A small helical DNA-binding domain gives a binder few deep pockets to fill. The surface addressed here is a patchwork: an exposed β-strand whose backbone can pair with another strand, beside helices where methionines and leucines sit among closely spaced acids and lysines. A binder must cover the greasy patches, match each charge with its opposite, and keep its own strand in register. The binder is a nanobody, and residues are numbered sequentially along each chain as shown. The structures and effects described are all what a structure prediction model leads one to expect, and real binding may differ.

The target, an XRE family transcriptional regulator from Pseudomonadota: MRMRSELMMSLDDLIKKKAWTQAEAARHLGITQPRVSELVNGKIQLFSLDQLMTLLARAGYRVEMKVKKIRAQKRAA

The starting nanobody: QVQLQESGGGSVQAGGSLRLSCVASGSISSFFSMDWYRQAPGKQRELVAGIISESILLYGDFVKGRFTISRDNAKNTVYLQMDSLKPEDTAVYYCAALRGGFGPGRRKYWGHGTQVTVSS

Predicted structure:
Amino acid sequence: MRMRSELMMSLDDLIKKKAWTQAEAARHLGITQPRVSELVNGKIQLFSLDQLMTLLARAGYRVEMKVKKIRAQKRAA
Amino acid sequence: QVQLQESGGGSVQAGGSLRLSCVASGSISSFFSMDWYRQAPGKQRELVAGIISESILLYGDFVKGRFTISRDNAKNTVYLQMDSLKPEDTAVYYCAALRGGFGPGRRKYWGHGTQVTVSS
Repeated sequence: MRMRSELMMSLDDLIKKKAWTQAEAARHLGITQPRVSELVNGKIQLFSLDQLMTLLARAGYRVEMKVKKIRAQKRAA
Repeated sequence: QVQLQESGGGSVQAGGSLRLSCVASGSISSFFSMDWYRQAPGKQRELVAGIISESILLYGDFVKGRFTISRDNAKNTVYLQMDSLKPEDTAVYYCAALRGGFGPGRRKYWGHGTQVTVSS
């Protein structure tokens, strides 16, 4: 399950909805422009789940986990 | 081809509750997420809540604690339980579904909307 991919797509969708340039997104999310570029290009391996949840919180959105087996797995694909 | 149909909108007094439903037709197994958006007159459409797989829920801070998103996979239906409604929740509510990942295969589908009106 690729939870990080799904959160990244949610952030990308919000950036597009807001019509932000990458510079504007960087400012609103509190990260650098190169970091925004990594985000919108789906560089999933460069982001942790915690980092993505933080970015969503800065955008005004809260993430909740519904199921209890969330991070028992540590295996790379 | 995906079609989304919202239902459950209507008029209620402030403090009331409504339950919105969104039924998807077509192949549901390829959806990454299903979301609720809303658009009030003169305002931009905004994400209200999303469900990403069965384990991740996303809510806008403005609805914290008042709305609950859920999904019935067997019925290809997403719900939005809206409690403690306020006049500022008045809007057309849209169901959206996301298929595909990053790249050219990524598609977002929209329903036609259902009106929610909350009077004081």

In the starting complex, CDR2 of the binder lay along the target's strand, with Ser55, Leu57 and Tyr59 pairing backbone to backbone with the target's Lys66, Glu64 and Arg62. CDR3 covered the helices: Phe102 rested on the target's Met8, Met9, Asp12 and Gly42, while Arg106 and Lys108 formed salt bridges with Asp12 and Asp13. This was the first running best.

The first variant was L57A + R106S. Leu57, in CDR2, paired with Glu64 through its backbone and laid its side chain on Lys66; Arg106, in CDR3, bridged to Asp12 and touched Met9, though close to the like charge of Lys16. Against the running best, the pair is predicted to leave a much poorer binder. Neither new residue could be placed with confidence, so no new contacts can be read. Serine carries no charge to answer Asp12, which may be part of the reason.

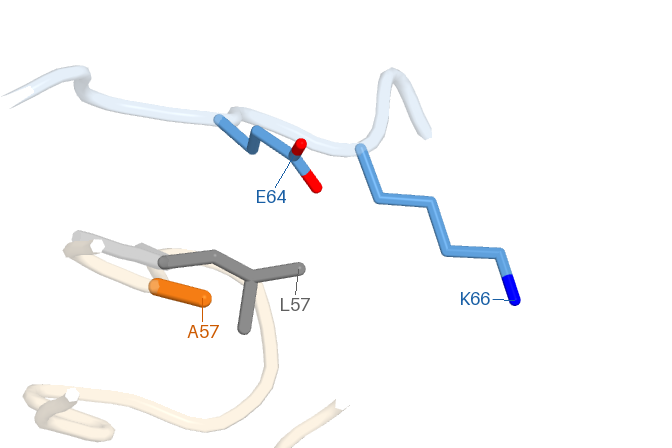
L57A beside the target's Glu64 and Lys66, with the old side chain in gray, the new one in orange and the target's residues in blue. Here and below, any dashes link polar atoms that lie close in one sampled model; a bond that most other predictions lack is treated as absent in the text.

S55A + R106Y came next. Ser55 met the target only through its backbone bond to Lys66, and Arg106 held Asp12 as before. With these mutations, the binder may well bind the target less avidly. Ala55 kept the backbone bond, Ile56 reached Leu7 and Leu57 reached Glu64, but Tyr106 merely grazed Asp13. A likely reason is that tyrosine, though large, lacks the positive charge that had paired with Asp12.

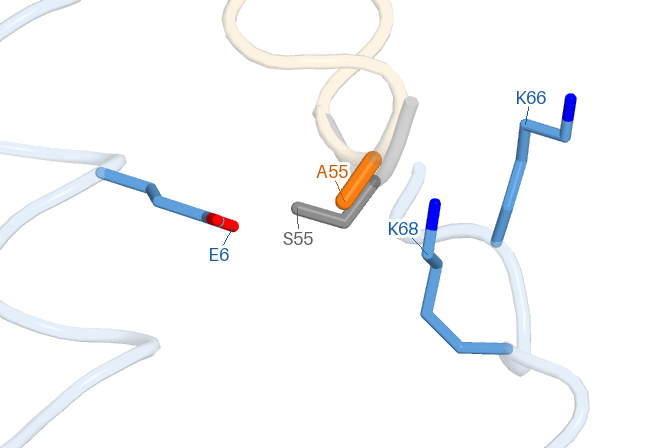
S55A near the target's Glu6, Lys66 and Lys68.

The following variant, S53L + I56F + G101V, changed two CDR2 residues and one in CDR3. Ser53 lightly touched Glu6, Ile56 rested on Met3, and Gly101 brushed Met9. The triple variant's predicted binding falls far short of the running best. None of the three new side chains had a dependable position. Leucine offers nothing polar to Glu6, which may have contributed, but the contacts cannot divide the blame.

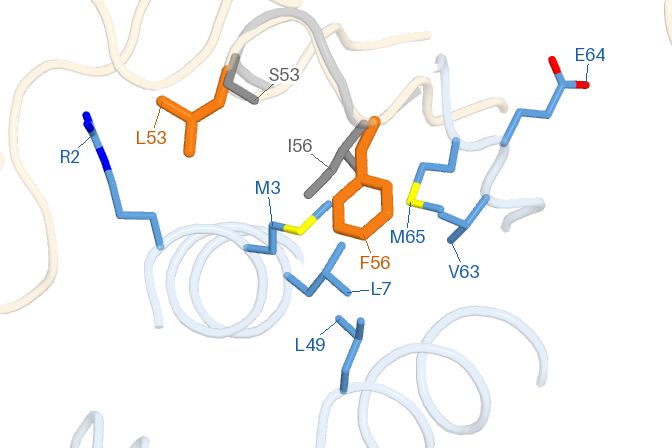
S53L and I56F near the target's Met3, Leu7, Val63 and Glu64.

In L58E + R106Q, the CDR2 mutation replaced a leucine that lay against the target's Leu56, Tyr61 and Val63; the other again replaced the arginine bound to Asp12. Against the running best, this pair is expected to make a far poorer binder. The model gave no trustworthy placement for either residue. Glutamate would bring a charge to a mostly hydrophobic patch, and glutamine has none to offer Asp12; either could plausibly hurt.

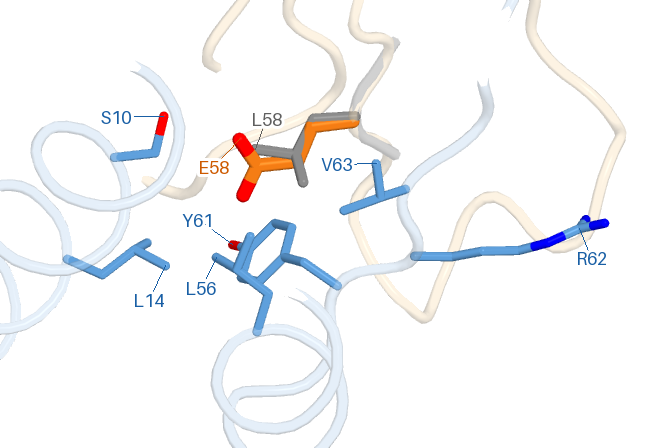
L58E against the target's Leu14, Leu56, Tyr61 and Val63.

I52L + I56P + L98P altered three hydrophobic residues: Ile52 against Glu6, Ile56 against Met3, and, in CDR3, Leu98 against Met9. With all three mutations, the binder may well bind the target much less avidly. The new contacts were too uncertain to describe. Proline restricts the backbone and is smaller than the residues it replaced, so two prolines in contacting loops are a reasonable suspect.

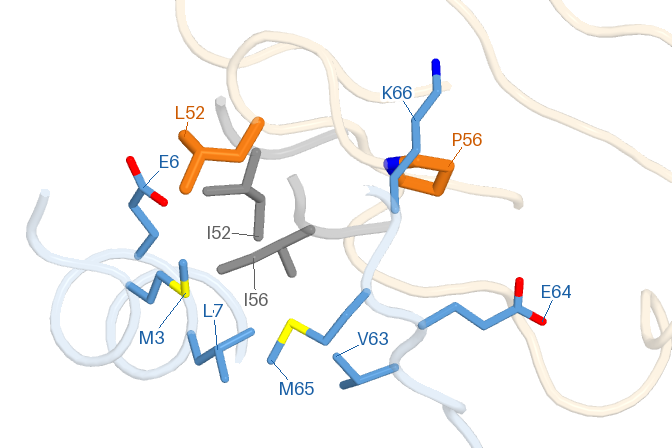
I52L and I56P near the target's Met3, Glu6, Val63 and Glu64.

S53N + L57Q + Y59E fell entirely within CDR2. Ser53 had its light touch on Glu6, Leu57 its place on Lys66, and Tyr59 its side chain on Glu64 and backbone bond to Arg62. The variant's binding to the target is predicted to underperform the running best. Its contacts could not be resolved reliably. Glu59 would set one acid near another, Glu64, and that repulsion may have counted against it.

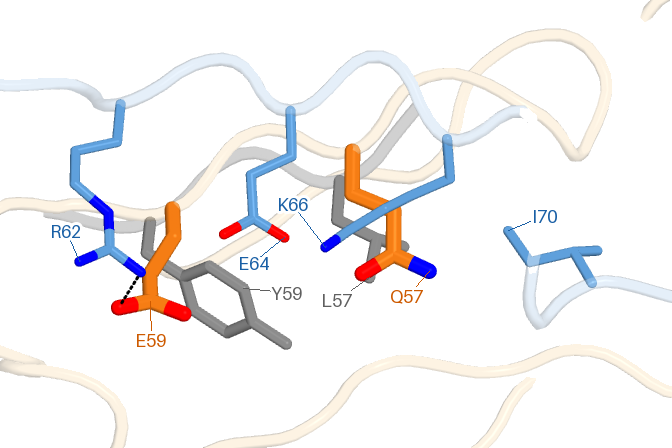
L57Q and Y59E beside the target's Arg62, Glu64 and Lys66.

S55D + R106S paired an added acid in CDR2, where Ser55 had used only its backbone, with loss of the CDR3 arginine bound to Asp12. Against the running best, it is predicted to be a far poorer binder. No firm position emerged for Asp55 or Ser106. The missing positive charge opposite Asp12 is again a possible cause, though the effect of Asp55 cannot be separated from it.

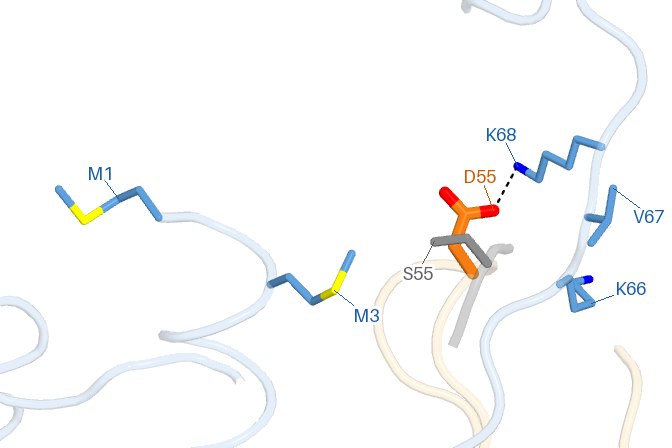
S55D near the target's Met3, Lys66 and Lys68.

M34I + S55D + K108S put Asp55 in different company. Met34, in CDR1, had no lasting contact with the target; Ser55 held Lys66 through its backbone; Lys108, in CDR3, formed a salt bridge with Asp13. With these mutations, the binder may well bind the target more avidly. Asp55 kept its backbone bond and added salt bridges to Arg2 and Lys68, despite lying near Glu6. Ser108 exchanged the bridge to Asp13 for a hydrogen bond to Lys17. Ile56 gained Leu7, Leu57 gained Glu64 and Leu98 gained Asp13, while Arg106 left Met9 and Leu47 lost its backbone bond to Tyr61. The new opposite-charge pairs at Asp55 may explain the gain, though no variant isolates them. All three mutations were carried forward in the new running best.

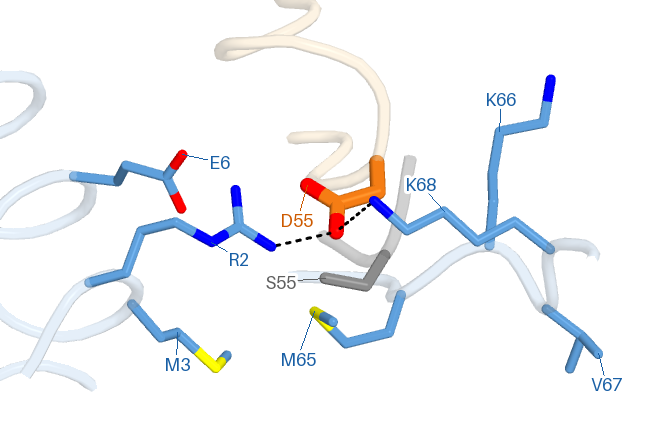
S55D among the target's Arg2, Glu6, Lys66 and Lys68.

L98Y + F102L changed two CDR3 residues on this new background. Leu98 lay on Asp13, and Phe102 covered Met8, Met9, Asp12, Val40 and Gly42. The variant's predicted binding is far below that of the running best. Tyr98 stayed on Asp13. Leu102 kept the two methionines and met Ser5 and Ile44, but gave up Asp12, Val40 and Gly42. Arg106 regained Met9, while Leu57 lost Glu64. Leucine is smaller than phenylalanine and not aromatic, so it probably covers this patch less well.

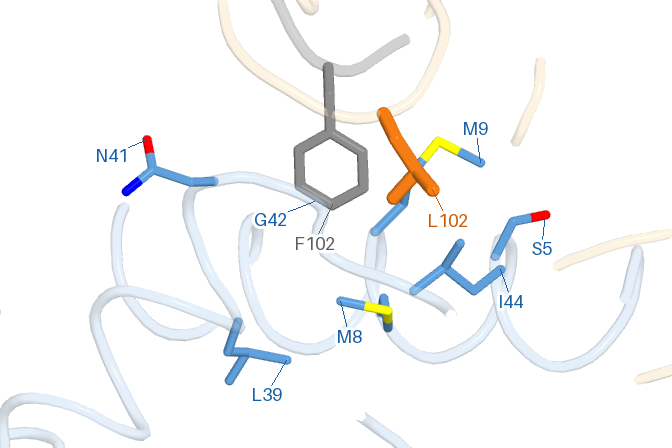
F102L near the target's Met8, Met9, Gly42 and Ile44.

L57A + R106S was then tried again, now on the improved background. Leu57 touched both Glu64 and Lys66 besides its backbone bond, and Arg106 bridged to Asp12. Against the running best, the pair is predicted to leave a much poorer binder. This time the contacts were legible. Ala57 kept the backbone bond but lost the side-chain contacts, and Ser106 formed a hydrogen bond to Lys16 in place of the bridge to Asp12. Asp35 gained a salt bridge with Lys17 and Gly103 a backbone bond to Lys16, but Ser53 and Ile56 both let go of Glu6, and Ile56 also left Leu7. The smaller side chain and the missing charge both plausibly cost binding.

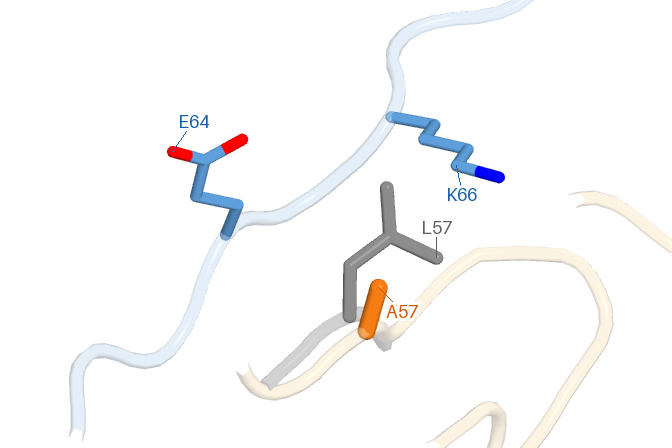
L57A beside the target's Glu64 and Lys66 on the improved background.

L57M + F102L tested a gentler change at position 57, where leucine lay on Glu64 and Lys66, together with leucine again for the Phe102 that covered the methionines. With this pair, the binder may well bind the target less avidly. Met57 reproduced all of its predecessor's contacts. Leu102 held only Met8 and Met9, and the contacts from Ser53 to Glu6 and from Ile56 to Leu7 disappeared. The reduced coverage by Leu102 is the likelier cause, though not a proven one.

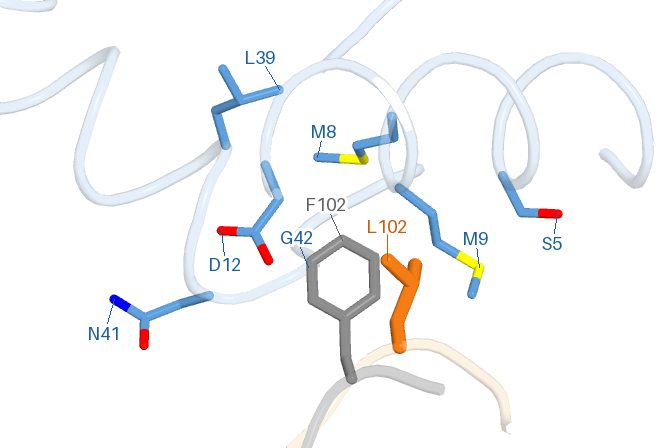
F102L near the target's Met8, Met9, Asp12 and Gly42.

L57A + L98G trimmed one leucine in CDR2, on Glu64 and Lys66, and one in CDR3, on Asp13. The variant's binding is predicted to underperform the running best by a wide margin. Neither residue settled into a position that could be trusted. Both mutations remove hydrophobic bulk, which would be expected to weaken contact, but their shares cannot be told apart.

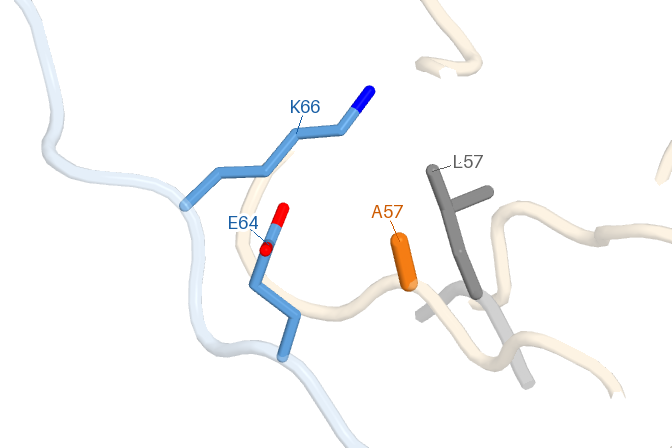
L57A, from the variant with L98G, near the target's Glu64 and Lys66.

L57F + L58Q + F102S altered both neighboring CDR2 leucines, the first on Glu64 and Lys66 and the second on Leu56, Tyr61 and Val63, along with the CDR3 phenylalanine on Met8 and Met9. Against the running best, it is expected to be a far poorer binder. Its interface was too uncertain to read. Serine is too small and polar to replace phenylalanine over two methionines, and that may be one cause among several.

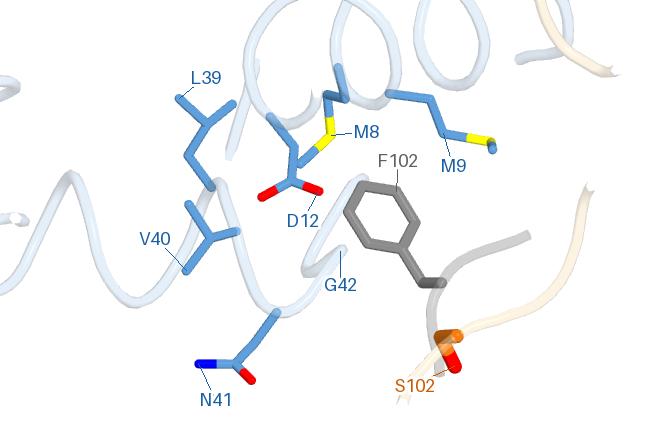
F102S near the target's Met8, Met9, Asp12 and Val40.

F32D + G101M joined a CDR1 mutation to one in CDR3. Phe32 lay on Glu6 and Met9, while Gly101 just touched Met9. With these mutations, the binder may well bind the target much less avidly. Asp32 found a salt bridge with Arg2, and Met101 skimmed Ser5 and Met9. Leu98 moved from Asp13 to Met9, Arg106 regained Met9, and Ile56 and Leu57 lost their contacts with Glu6 and Glu64. Aspartate is a poor substitute for a hydrophobic residue at Met9, and the new bridge apparently did not compensate.

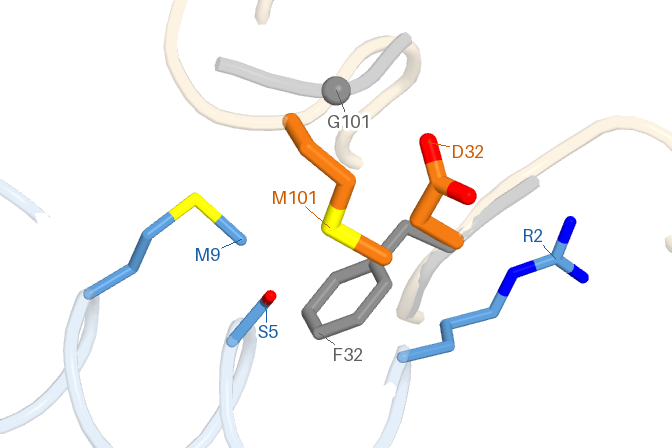
F32D and G101M near the target's Arg2, Ser5 and Met9.

F32Y + S33Y + L98M set two tyrosines side by side in CDR1 and a methionine in CDR3. Phe32 had covered Glu6 and Met9, Ser33 had only skimmed Asp13, and Leu98 had rested on Asp13. The variant's binding to the target is predicted to fall below that of the running best. Tyr32 lost lasting contact, Tyr33 took up Met9, and Met98 touched both Asp13 and Lys16. Contacts from Ser53 to Glu6, Ile56 to Leu7 and Leu57 to Glu64 were lost. Tyrosine's added polar group may suit position 32 less well than a purely hydrophobic side chain.

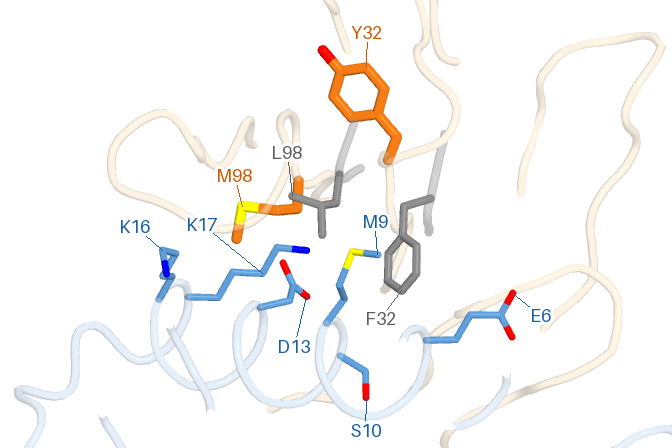
F32Y and L98M near the target's Glu6, Met9, Asp13 and Lys16.

F32L + S53R changed CDR1 and CDR2 where both approach Glu6. Phe32 lay on Glu6 and Met9, and Ser53 made a hydrogen bond to Glu6. Against the running best, the pair is predicted to leave a far better binder. Leu32 kept both of the old contacts, and Arg53 turned the hydrogen bond into a salt bridge. Tyr37 gained Leu14, Arg45 a backbone bond to Lys18, and Leu47 recovered its backbone bond to Tyr61, although Ile56 lost Glu6 and Leu7. Arginine's charge opposite Glu6 is the most evident reason, but the two mutations were never separated. Both were carried forward in the new running best.

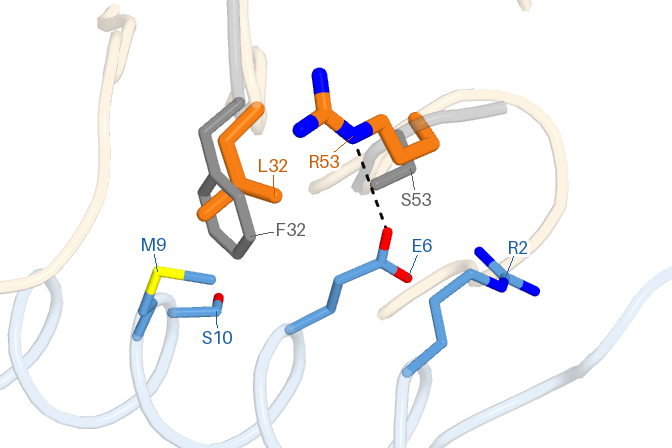
F32L and S53R near the target's Arg2, Glu6 and Met9.

L58Q + A97S returned to the CDR2 leucine, now resting on Val63, and added a CDR3 mutation at Ala97, whose backbone bonded to Lys17. With this pair, the binder may well bind the target far less avidly. Neither new residue could be located with confidence. Glutamine is more polar than leucine and would be expected to suit Val63 less well; the contacts do not show what Ser97 did.

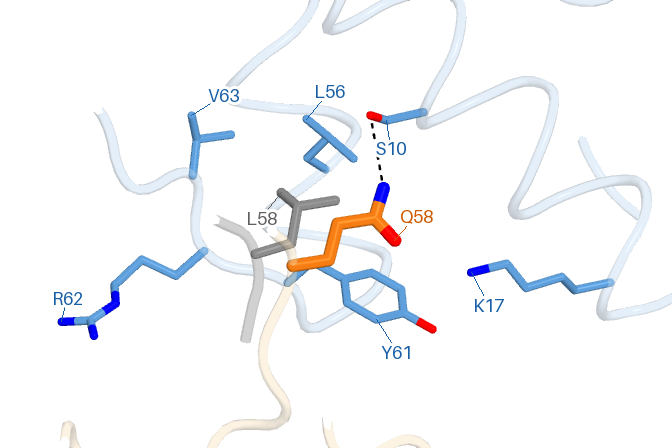
L58Q near the target's Leu56, Tyr61 and Val63.

The overall best was therefore the variant carrying F32L + M34I + S53R + S55D + K108S, predicted to bind far better than the starting nanobody.

The final nanobody: QVQLQESGGGSVQAGGSLRLSCVASGSISSFLSIDWYRQAPGKQRELVAGIIREDILLYGDFVKGRFTISRDNAKNTVYLQMDSLKPEDTAVYYCAALRGGFGPGRRSYWGHGTQVTVSS

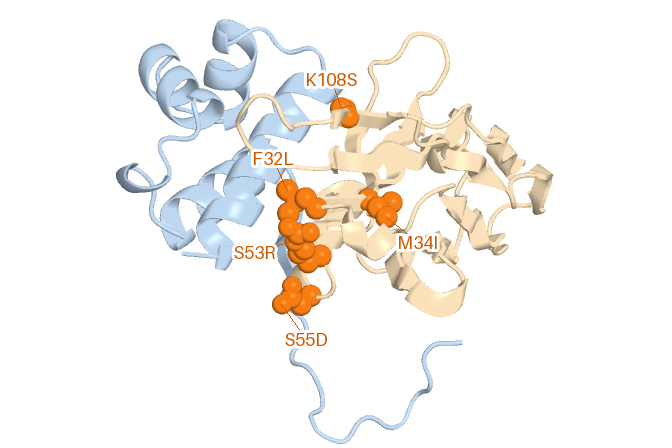
The whole final complex, with the target in pale blue, the binder in pale orange and the side chains that differ from the start as orange spheres.

What the predictions favor at this site is, first, an intact CDR2 strand. Binder residues 55, 57 and 59 pair with the target's Lys66, Glu64 and Arg62, and their side chains still matter. Position 57 seems to want a hydrophobic side chain of leucine's size: every variant with alanine, glutamine or phenylalanine there did worse, and methionine kept the contacts in a variant that also fell short. Position 58 faces a hydrophobic patch around Val63, and both glutamate and glutamine accompanied large losses. Tyr59 is best left alone, above all not made acidic beside Glu64.

Second, charges should be matched. Arg106 faces Asp12, and in the final complex Asp13 as well; serine, tyrosine and glutamine there all accompanied losses. Arg53 suits Glu6, where leucine and asparagine appeared only in poorer variants. Asp55 is a more cautious lesson: it appeared in one much poorer variant and one better one, and its bridges to Arg2 and Lys68 are absent from the final complex, where it keeps the backbone bond to Lys66.

Third, the methionines want hydrophobic cover. Phe102 should stay large and aromatic over Met8 and Met9, since leucine and serine both came with losses. Position 32 favors leucine or phenylalanine near Met9 over aspartate or tyrosine. Leu98 is also best kept, as proline, tyrosine, glycine and methionine all appeared in poorer variants.

What to avoid, then, is proline in the contacting loops, polar or acidic residues on the hydrophobic patches, and loss of the arginines that answer the target's acids. Because the mutations always came in groups, these remain preferences to be tested one at a time.